Engineer: Which surface does this minibinder cover on its target, a DUF1849 family protein from Alphaproteobacteria?
Target sequence: MKSQYIKTGCVTLLSGMMFFSVVQPGLAGAVVAHRAFYEMTIGEMNKNSSVLSVSGRSAYSVERDCDGWRSVEDYVIEFGGAGGNVQRILSHFESWEADAGDKYSFDIEEKSTFEGDKQFGGFAQMTEQGGDAVFTNELNDKIVLPSDTYFPMQHVEEIIESANAGTRIIAASVFTGAEPEDALMTTNTVIGGWRSSAAPNSFGGFADKGFWPVHVAYFKPLATASEPSYEINFSLQSNGVVRDYEIDYGEFSIKANLLNIEDVSLPVCN
Starting binder: SVRARLKFLARQLLKSDDEEDKEAIYNYMIALLDENFTEEEEEEKEIIEELLEKIYNDYSYFFFILYYFL

Computed backbone of the complex, before any changes:
């Protein structure tokens, strides 16, 4: 019984991690291209948690393309449960997002101990009236995108712009892709005040003088659930680098702390 | 749903230790109530507003009552 619950809960919950593209430089000089590596451990857990331990690593890169952003997120995570069950999940997520915020493409591959292998890919487009997304393996299944939909980089840029303007709370729809049922989410974001805190020396040129604590709640569209599907809390530098983040699934949370950050190549645009 | 959004925001209101953040969250929640509750729901809306005001004024025990009510 516990092993089946762990399989289902763990895989569904990891979809939220794929959608977390908080580290993304905009086309303005405020956000920078980079590659960041995180160590993942268990955060909080309640008495009823089927997950008792988390051990993992993730790598997130965001690089300039001449007209947009190319992102890659890789992670490997092991979840330990009460019955001694271990689920291991490997994920590879790629995306491209146009600077104009009107085009987005994605591809994800997941390998799971208990749920097997999954692959999803697709593309989305936005206009002033709204948009749509299609999955390449089910072209007949369009997802309608509300006119307030952001792709992941646009969403991060909106958070930074709002923080700089002193706005504390924003609402948006976000389309990240991945599984069709989790690809489009509505969100509320609470932006805390700037915290003066020097980055560790290991950040090098990516260091900032502080960060905003940011809290994002994710809700399935049209759902009547009394709680968010999950929440992501992160420490966001003004240049888009995330110092740490936490994904809160309710029963337990996953904490991720930055291990290392590297430069990435810049494109040659002729 | 509106109720799920209010639960999230109430947790953020309770956790906040910055007066400007608290005021922003409180005002946003009031606006959500005004935009999403009908005249037929006015009594329920008034109860929620009263509980929110108590939480905003640091009577944090009312958070559990609000959370249950939502």
């Amino acid at each position: 019984m516990k092993s089946q619950y762990i399989k289902t809960g763990c895989v569904t919950l990891l979809s939220g991690m794929m959608f977390f593209s908080v580290v993304q430089p905009g086309l303005a000089g405020a956000v920078v291209a980079h590659r960041a590596f995180y160590e993942m451990t268990i955060g909080e857990m309640n008495k009823n948690s089927s997950v008792l331990s988390v051990s993992g690593r993730s790598a997130y890169s965001v690089e300039r393309d001449c007209d947009g952003w190319r992102s890659v997120e890789d992670y490997v995570i092991e979840f330990g449960g009460a019955g001694g069950n271990v689920q291991r999940i490997l994920s590879h997520f790629e995306s491209w997002e146009a600077d104009a915020g009107d085009k987005y493409s994605f591809d994800i591959e997941e390998k799971s101990t208990f749920e097997g292998d999954k692959q999803f890919g697709g593309f989305a487009q936005m206009t002033e009236q709204g948009g749509d997304a299609v999955f390449t393996n089910e072209l007949n299944d369009k997802i309608v995108l509300p006119s307030d939909t952001y792709f992941p980089m646009q969403h991060v840029e909106e958070i930074i712009e709002s923080a700089n303007a002193g706005t504390r709370i924003i609402a948006a729809s976000v389309f990240t892709g991945a599984e069709p049922e989790d690809a489009l989410m509505t969100t509320n974001t609470v932006i805390g005040g700037w915290r003066s805190s020097a980055a560790p020396n290991s950040f090098g040129g990516f260091a900032d003088k502080g960060f905003w604590p940011v809290h994002v709640a994710y809700f399935k569209p049209l759902a009547t659930a009394s709680e968010p599907s999950y929440e992501i809390n992160f420490s966001l530098q003004s240049n888009g680098v995330v110092r740490d983040y936490e994904i809160d699934y309710g029963e337990f949370s996953i904490k991720a702390n930055l291990l290392n950050i590297e430069d990435v190549s810049l494109p040659v645009c002729n | 749903s509106v109720r799920a959004r209010l639960k999230f925001l109430a947790r953020q209101l309770l956790k906040s230790d910055d007066e400007e953040d608290k005021e922003a969250i409180y005002n946003y929640m009031i606006a959500l109530l005004d935009e999403n509750f009908t005249e037929e729901e006015e009594e329920e809306k008034e109860i929620i507003e009263e509980l929110l005001e108590k939480i905003y004024n640091d009577y944090s025990y009312f958070f559990f009552i609000l959370y249950y009510f939502l």

Analyst: It covers a patch of strands and adjoining loops, mainly with its first two helices. The structures and binding effects discussed here are all computed, and none has been tested experimentally.

Engineer: Binder A4, in helix 1, sits against target F219, S226 and E227. What does A4S do?

Analyst: Predicted affinity is lower, and the mutant has no reliable bound pose. A hydroxyl may be hard to bury beside an aromatic ring.

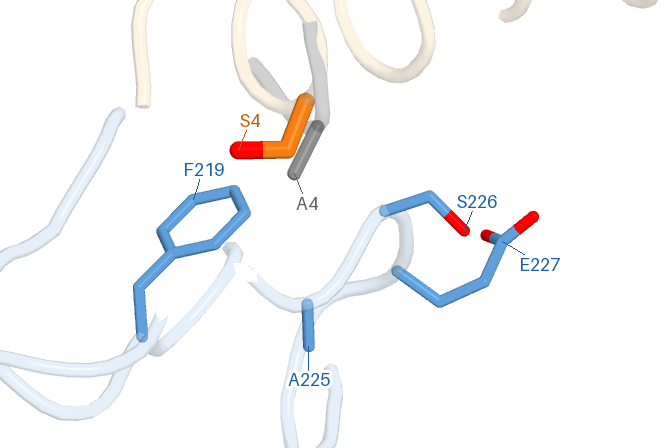
A4S near target F219, S226 and E227, with the old side chain gray, the new one orange and target residues blue. Throughout, dashed lines are the polar contacts of just the one model drawn; the text goes by what most predictions agree on, which may be fewer bonds.

Engineer: L9, on the same helix, only grazes target V190. What about L9F?

Analyst: Predicted affinity rises. F9 lies against target I169, N188 and V190, probably filling space that leucine leaves open. Binder R11 adds a salt bridge to target E227, although the R5 to T186 and Y28 to N188 hydrogen bonds go, as does I25's contact with I169. L9F is carried forward.

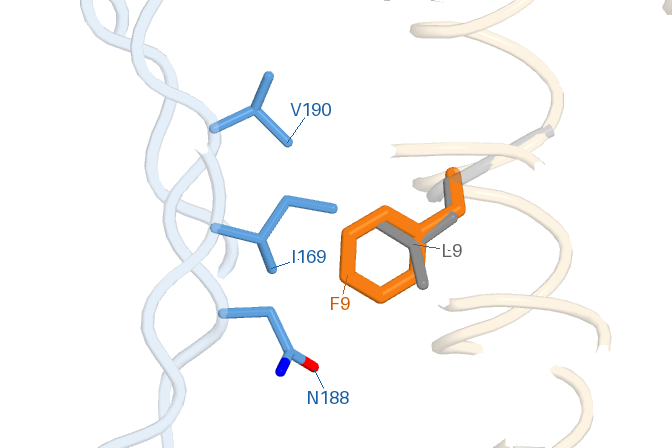
L9F beside target I169, N188 and V190.

Engineer: Its neighbor F8 touches target N188, V190, H215, A217 and E231. How does F8W fare?

Analyst: It is expected to be a much weaker binder, with no dependable placement on the target. The larger indole may not fit a site already close around phenylalanine.

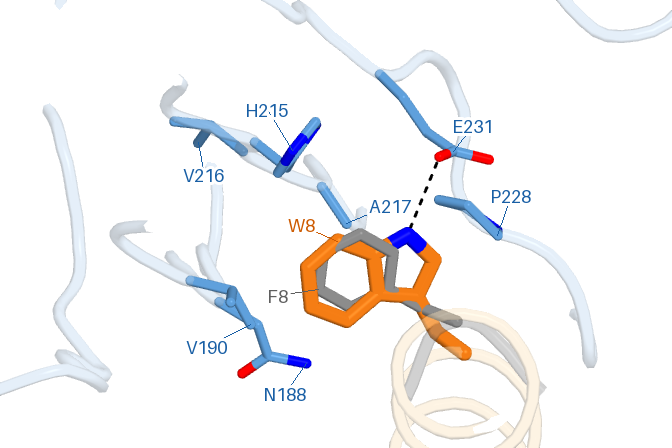
F8W among target N188, V190, H215, A217 and E231.

Engineer: F8Y+R11K changes that ring along with the helix 1 arginine that pairs with target E227 and E231. What happens?

Analyst: Computed binding goes down sharply, and the pose is uncertain. The added hydroxyl could crowd the ring's site, or lysine could bridge two carboxylates less well than arginine. This pair cannot separate those possibilities.

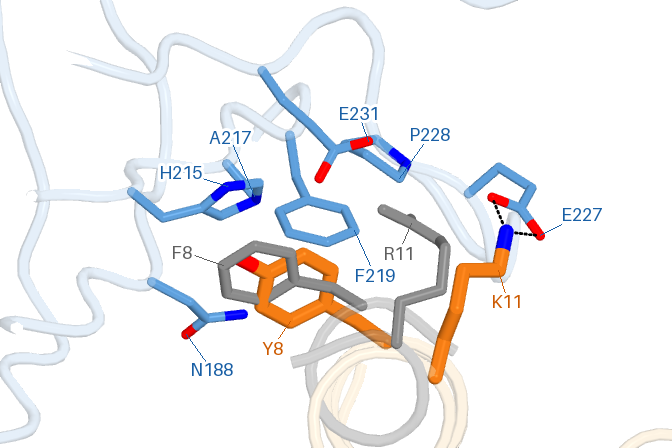
F8Y+R11K near target H215, A217, E227 and E231.

Engineer: And R11Y+Y28F? Besides R11 and its salt bridges, that involves Y28, which rests on target I169 from helix 2.

Analyst: Predicted affinity is far lower, with no trustworthy pose. Losing a positive charge beside two glutamates is a plausible cause, but removing the Y28 hydroxyl may contribute.

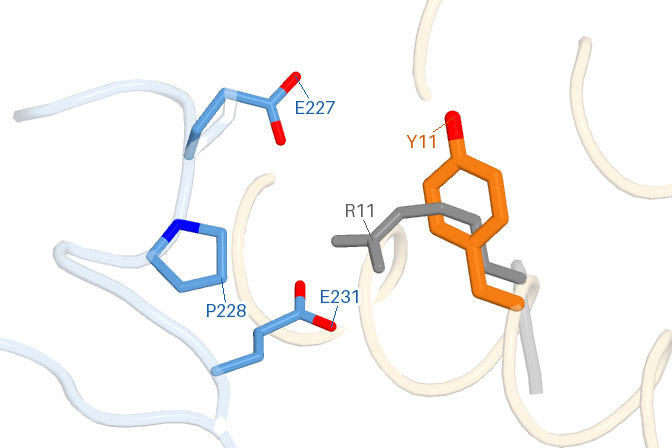
R11Y, with the mutant laid onto the earlier design's pose, near target E227, P228 and E231.

Engineer: K7, in helix 1, also forms a salt bridge with target E227. What comes of K7R?

Analyst: Predicted affinity is about the same. R7 keeps the bridge and adds packing and hydrogen bonds with target S226, perhaps too exposed to solvent to pay off. K7 stays.

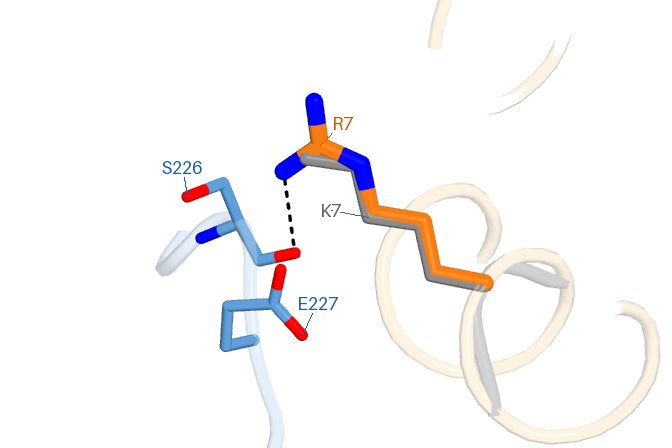
K7R beside target S226 and E227.

Engineer: At the binder's N-terminus, S1 hydrogen-bonds to the backbone of target A223 and A225 and touches T224. R5, in helix 1, hydrogen-bonds to target N188 and leans on F219. What about S1M+R5Q?

Analyst: The pair is computed to be favorable and joins the best design so far. M1 trades the serine's contacts for packing on target T186, F219 and P221, while Q5 keeps both of the arginine's contacts. Binder A4 loses touch with S226. Methionine burying nonpolar surface could explain the gain, but neither mutation is seen alone, so the credit stays with the pair.

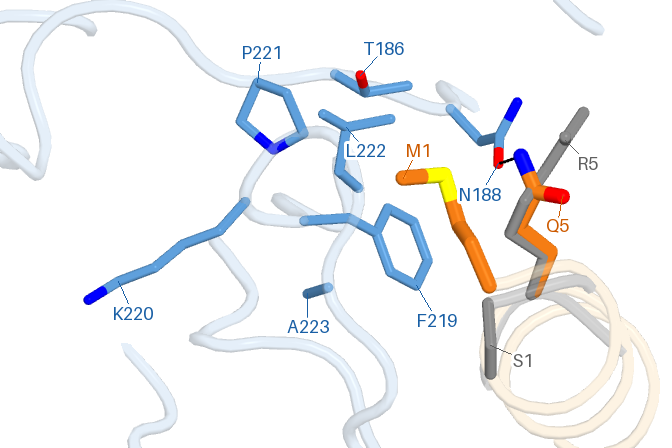
S1M+R5Q near target T186, N188, F219 and P221.

Engineer: R11 now has a salt bridge with target E231. How does R11N compare?

Analyst: Predicted affinity falls. N11 holds no lasting contact, and the K7 bridge to target E227 and Q12's packing on V190 disappear too. Asparagine is probably too short, and it lacks the charge to attract the glutamates.

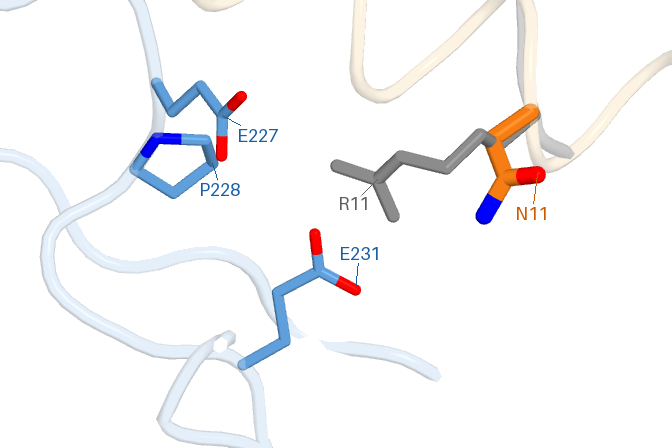
R11N near target E227, P228 and E231.

Engineer: K7 contacts target E227 and the S226 backbone, while Q12, farther along helix 1, lies on target V190 and H215. What does K7R+Q12V give?

Analyst: Computed binding is essentially unchanged, so neither is kept. R7 hydrogen-bonds to S226 without the E227 bridge, and V12 covers the same residues as glutamine. Other contacts shift both ways: binder D17 pairs with target R195, for example, while M1 leaves P221. The changes may simply balance.

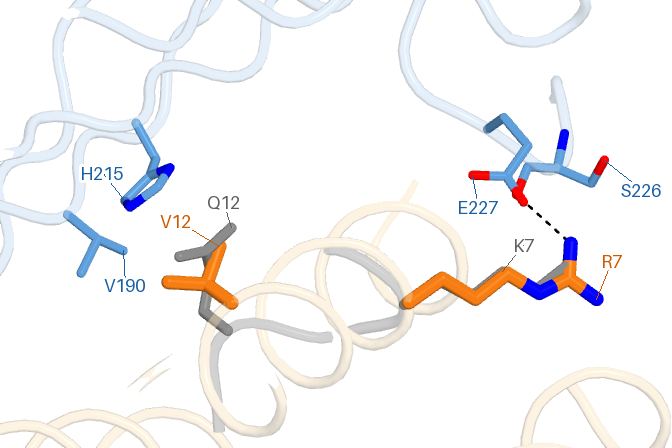
K7R+Q12V near target V190, H215, S226 and E227.

Engineer: In helix 2, D21 packs against target R168 and forms a salt bridge with it. What about D21E?

Analyst: This mutant is expected to be a stronger binder and becomes the best design so far. E21 leaves R168 and packs on target V190. In the binder's preceding loop, D18 now pairs with R168 and D17 with R195. A4 regains S226, while K7 loses its backbone hydrogen bond there. The extra methylene may help cover the valine while the loop takes over the charge pairing.

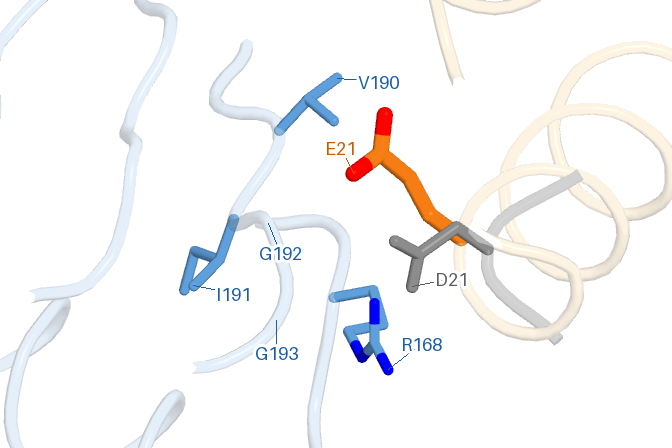
D21E near target R168, V190 and G193.

Engineer: I25, a turn along helix 2, now touches target V190 as well. How does I25M do?

Analyst: Computed binding goes down. M25 still reaches V190, but M1 loses target P221, Q12 loses V190 and D18 loses its hydrogen bond to the G193 backbone, despite added contacts for K7 and Y67. Branched isoleucine may seat the binder more firmly than flexible methionine.

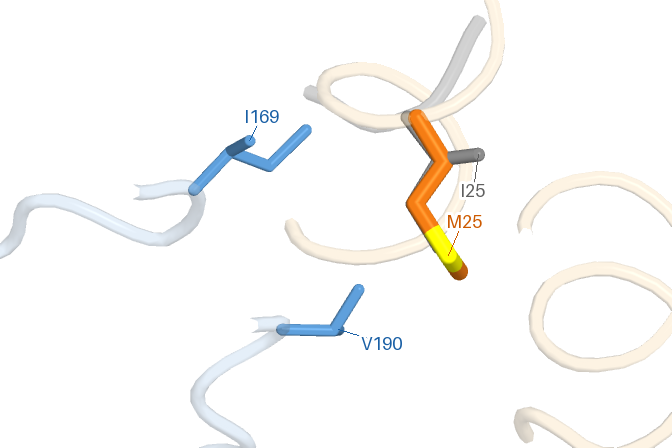
I25M beside target I169 and V190.

Engineer: R3, in helix 1, has no persistent contact with the target. What does R3K do?

Analyst: Predicted affinity holds level. K3 makes no lasting contact either, as suits a like-charged swap away from the interface. R3 is retained.

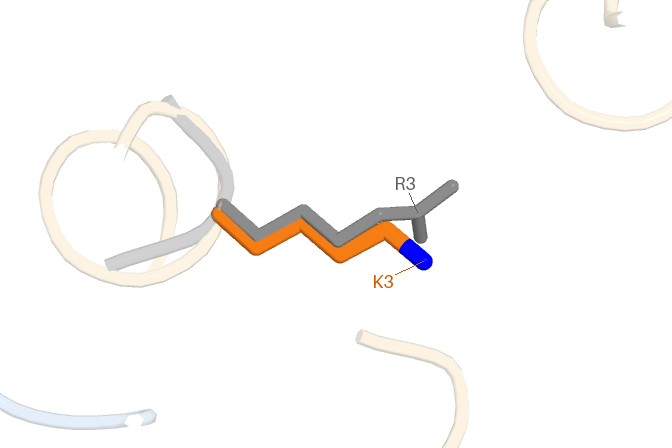
R3K, with no target residue close enough to be drawn.

Engineer: R11 currently bridges target E227 and E231. What about R11Y on its own?

Analyst: It is computed to be unfavorable. Y11 finds no stable partner, although K7 regains its hydrogen bond to the target S226 backbone. Together with R11N, this suggests that the site wants a long, positive side chain, and that bulk is no substitute.

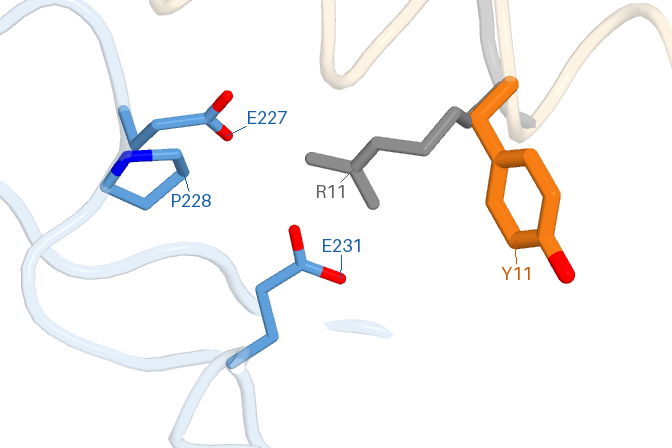
R11Y near target E227, P228 and E231.

Engineer: K7's contact in this design is its salt bridge to target E227. How does K7R fare here?

Analyst: There is no appreciable change in predicted affinity. R7 exchanges the bridge for packing and hydrogen bonds with S226, apparently an even trade. Lysine stays.

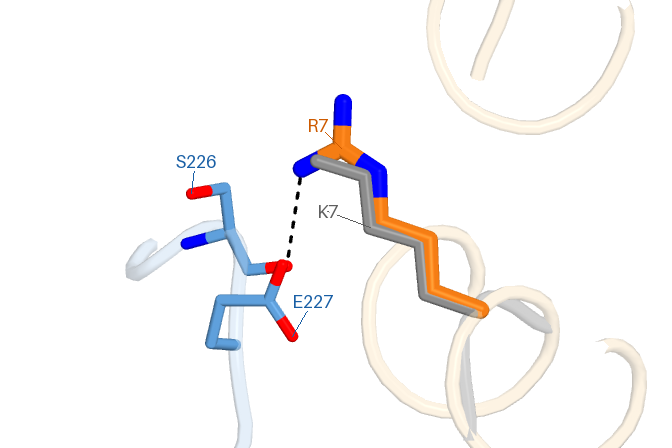
K7R next to target S226 and E227.

Engineer: Q12 lies on target V190 and H215, while Y68, in helix 4, has no regular target contact. What about Q12V+Y68K?

Analyst: Computed binding stays much as it is, and neither is adopted. V12 keeps both contacts, and K68 stays clear of the target. Binder F8 picks up V216 and K7 the S226 backbone, while A4 loses S226. Both pairs containing Q12V suggest that this position can pack without an amide.

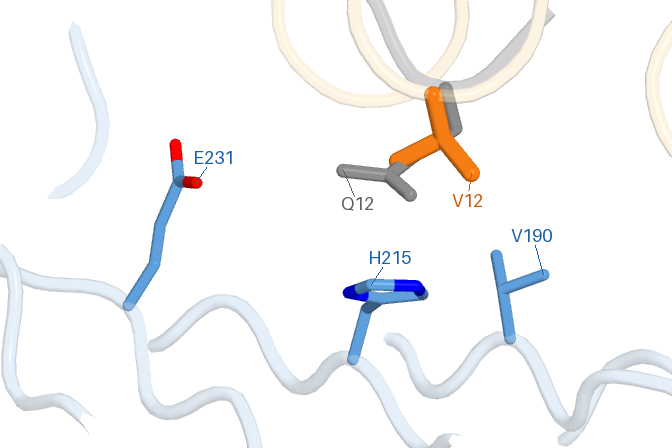
Q12V near target V190, H215 and E231.

Engineer: D18, in the loop before helix 2, pairs with target R168 and hydrogen-bonds to the G193 backbone. What does D18E change?

Analyst: Predicted affinity is practically the same. E18 makes both contacts, so the loop seems to accommodate either length of acid. D18 remains.

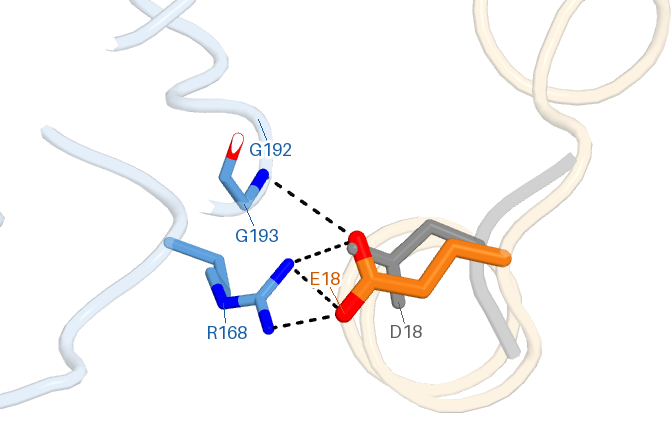
D18E beside target R168, G192 and G193.

Engineer: Which design comes out best overall?

Analyst: The one carrying S1M+R5Q+L9F+D21E. Its predicted affinity is far higher than that of the starting binder, and its interface is modeled with confidence.
Final binder: MVRAQLKFFARQLLKSDDEEEKEAIYNYMIALLDENFTEEEEEEKEIIEELLEKIYNDYSYFFFILYYFL

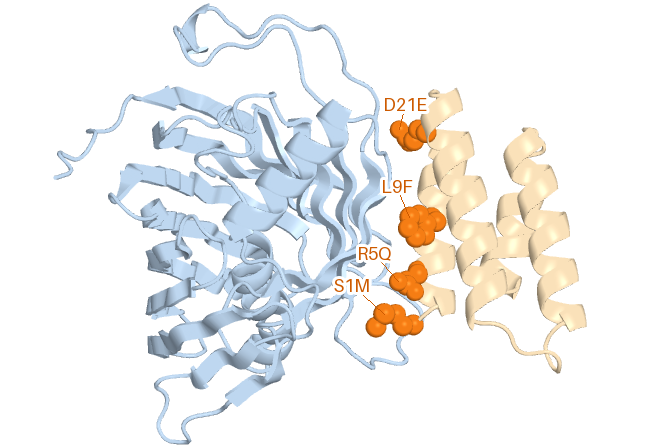
The final complex, with the target pale blue, the binder pale orange and side chains that differ from the start as orange spheres.

Engineer: So what does this target want from a binder?

Analyst: The predictions favor nonpolar packing on the strands, flanked by complementary charges. Binder F8 and F9 cover the area around target N188 and V190, supported by branched I25 and the E21 side chain on V190. Small A4 fits against target F219, and M1 with Q5 is favored as a pair nearby, with Q5 hydrogen-bonding to N188. On one flank, binder R11 meets target E227 and E231. On the other, binder D17, D18 and E20 meet target R195 and R168.

There appears to be latitude for lysine or arginine at binder positions 3 and 7, either acid at 18, and probably valine at 12. The predictions argue against serine at 4, tryptophan at 8, methionine at 25, and trading R11 for an uncharged residue such as asparagine or tyrosine.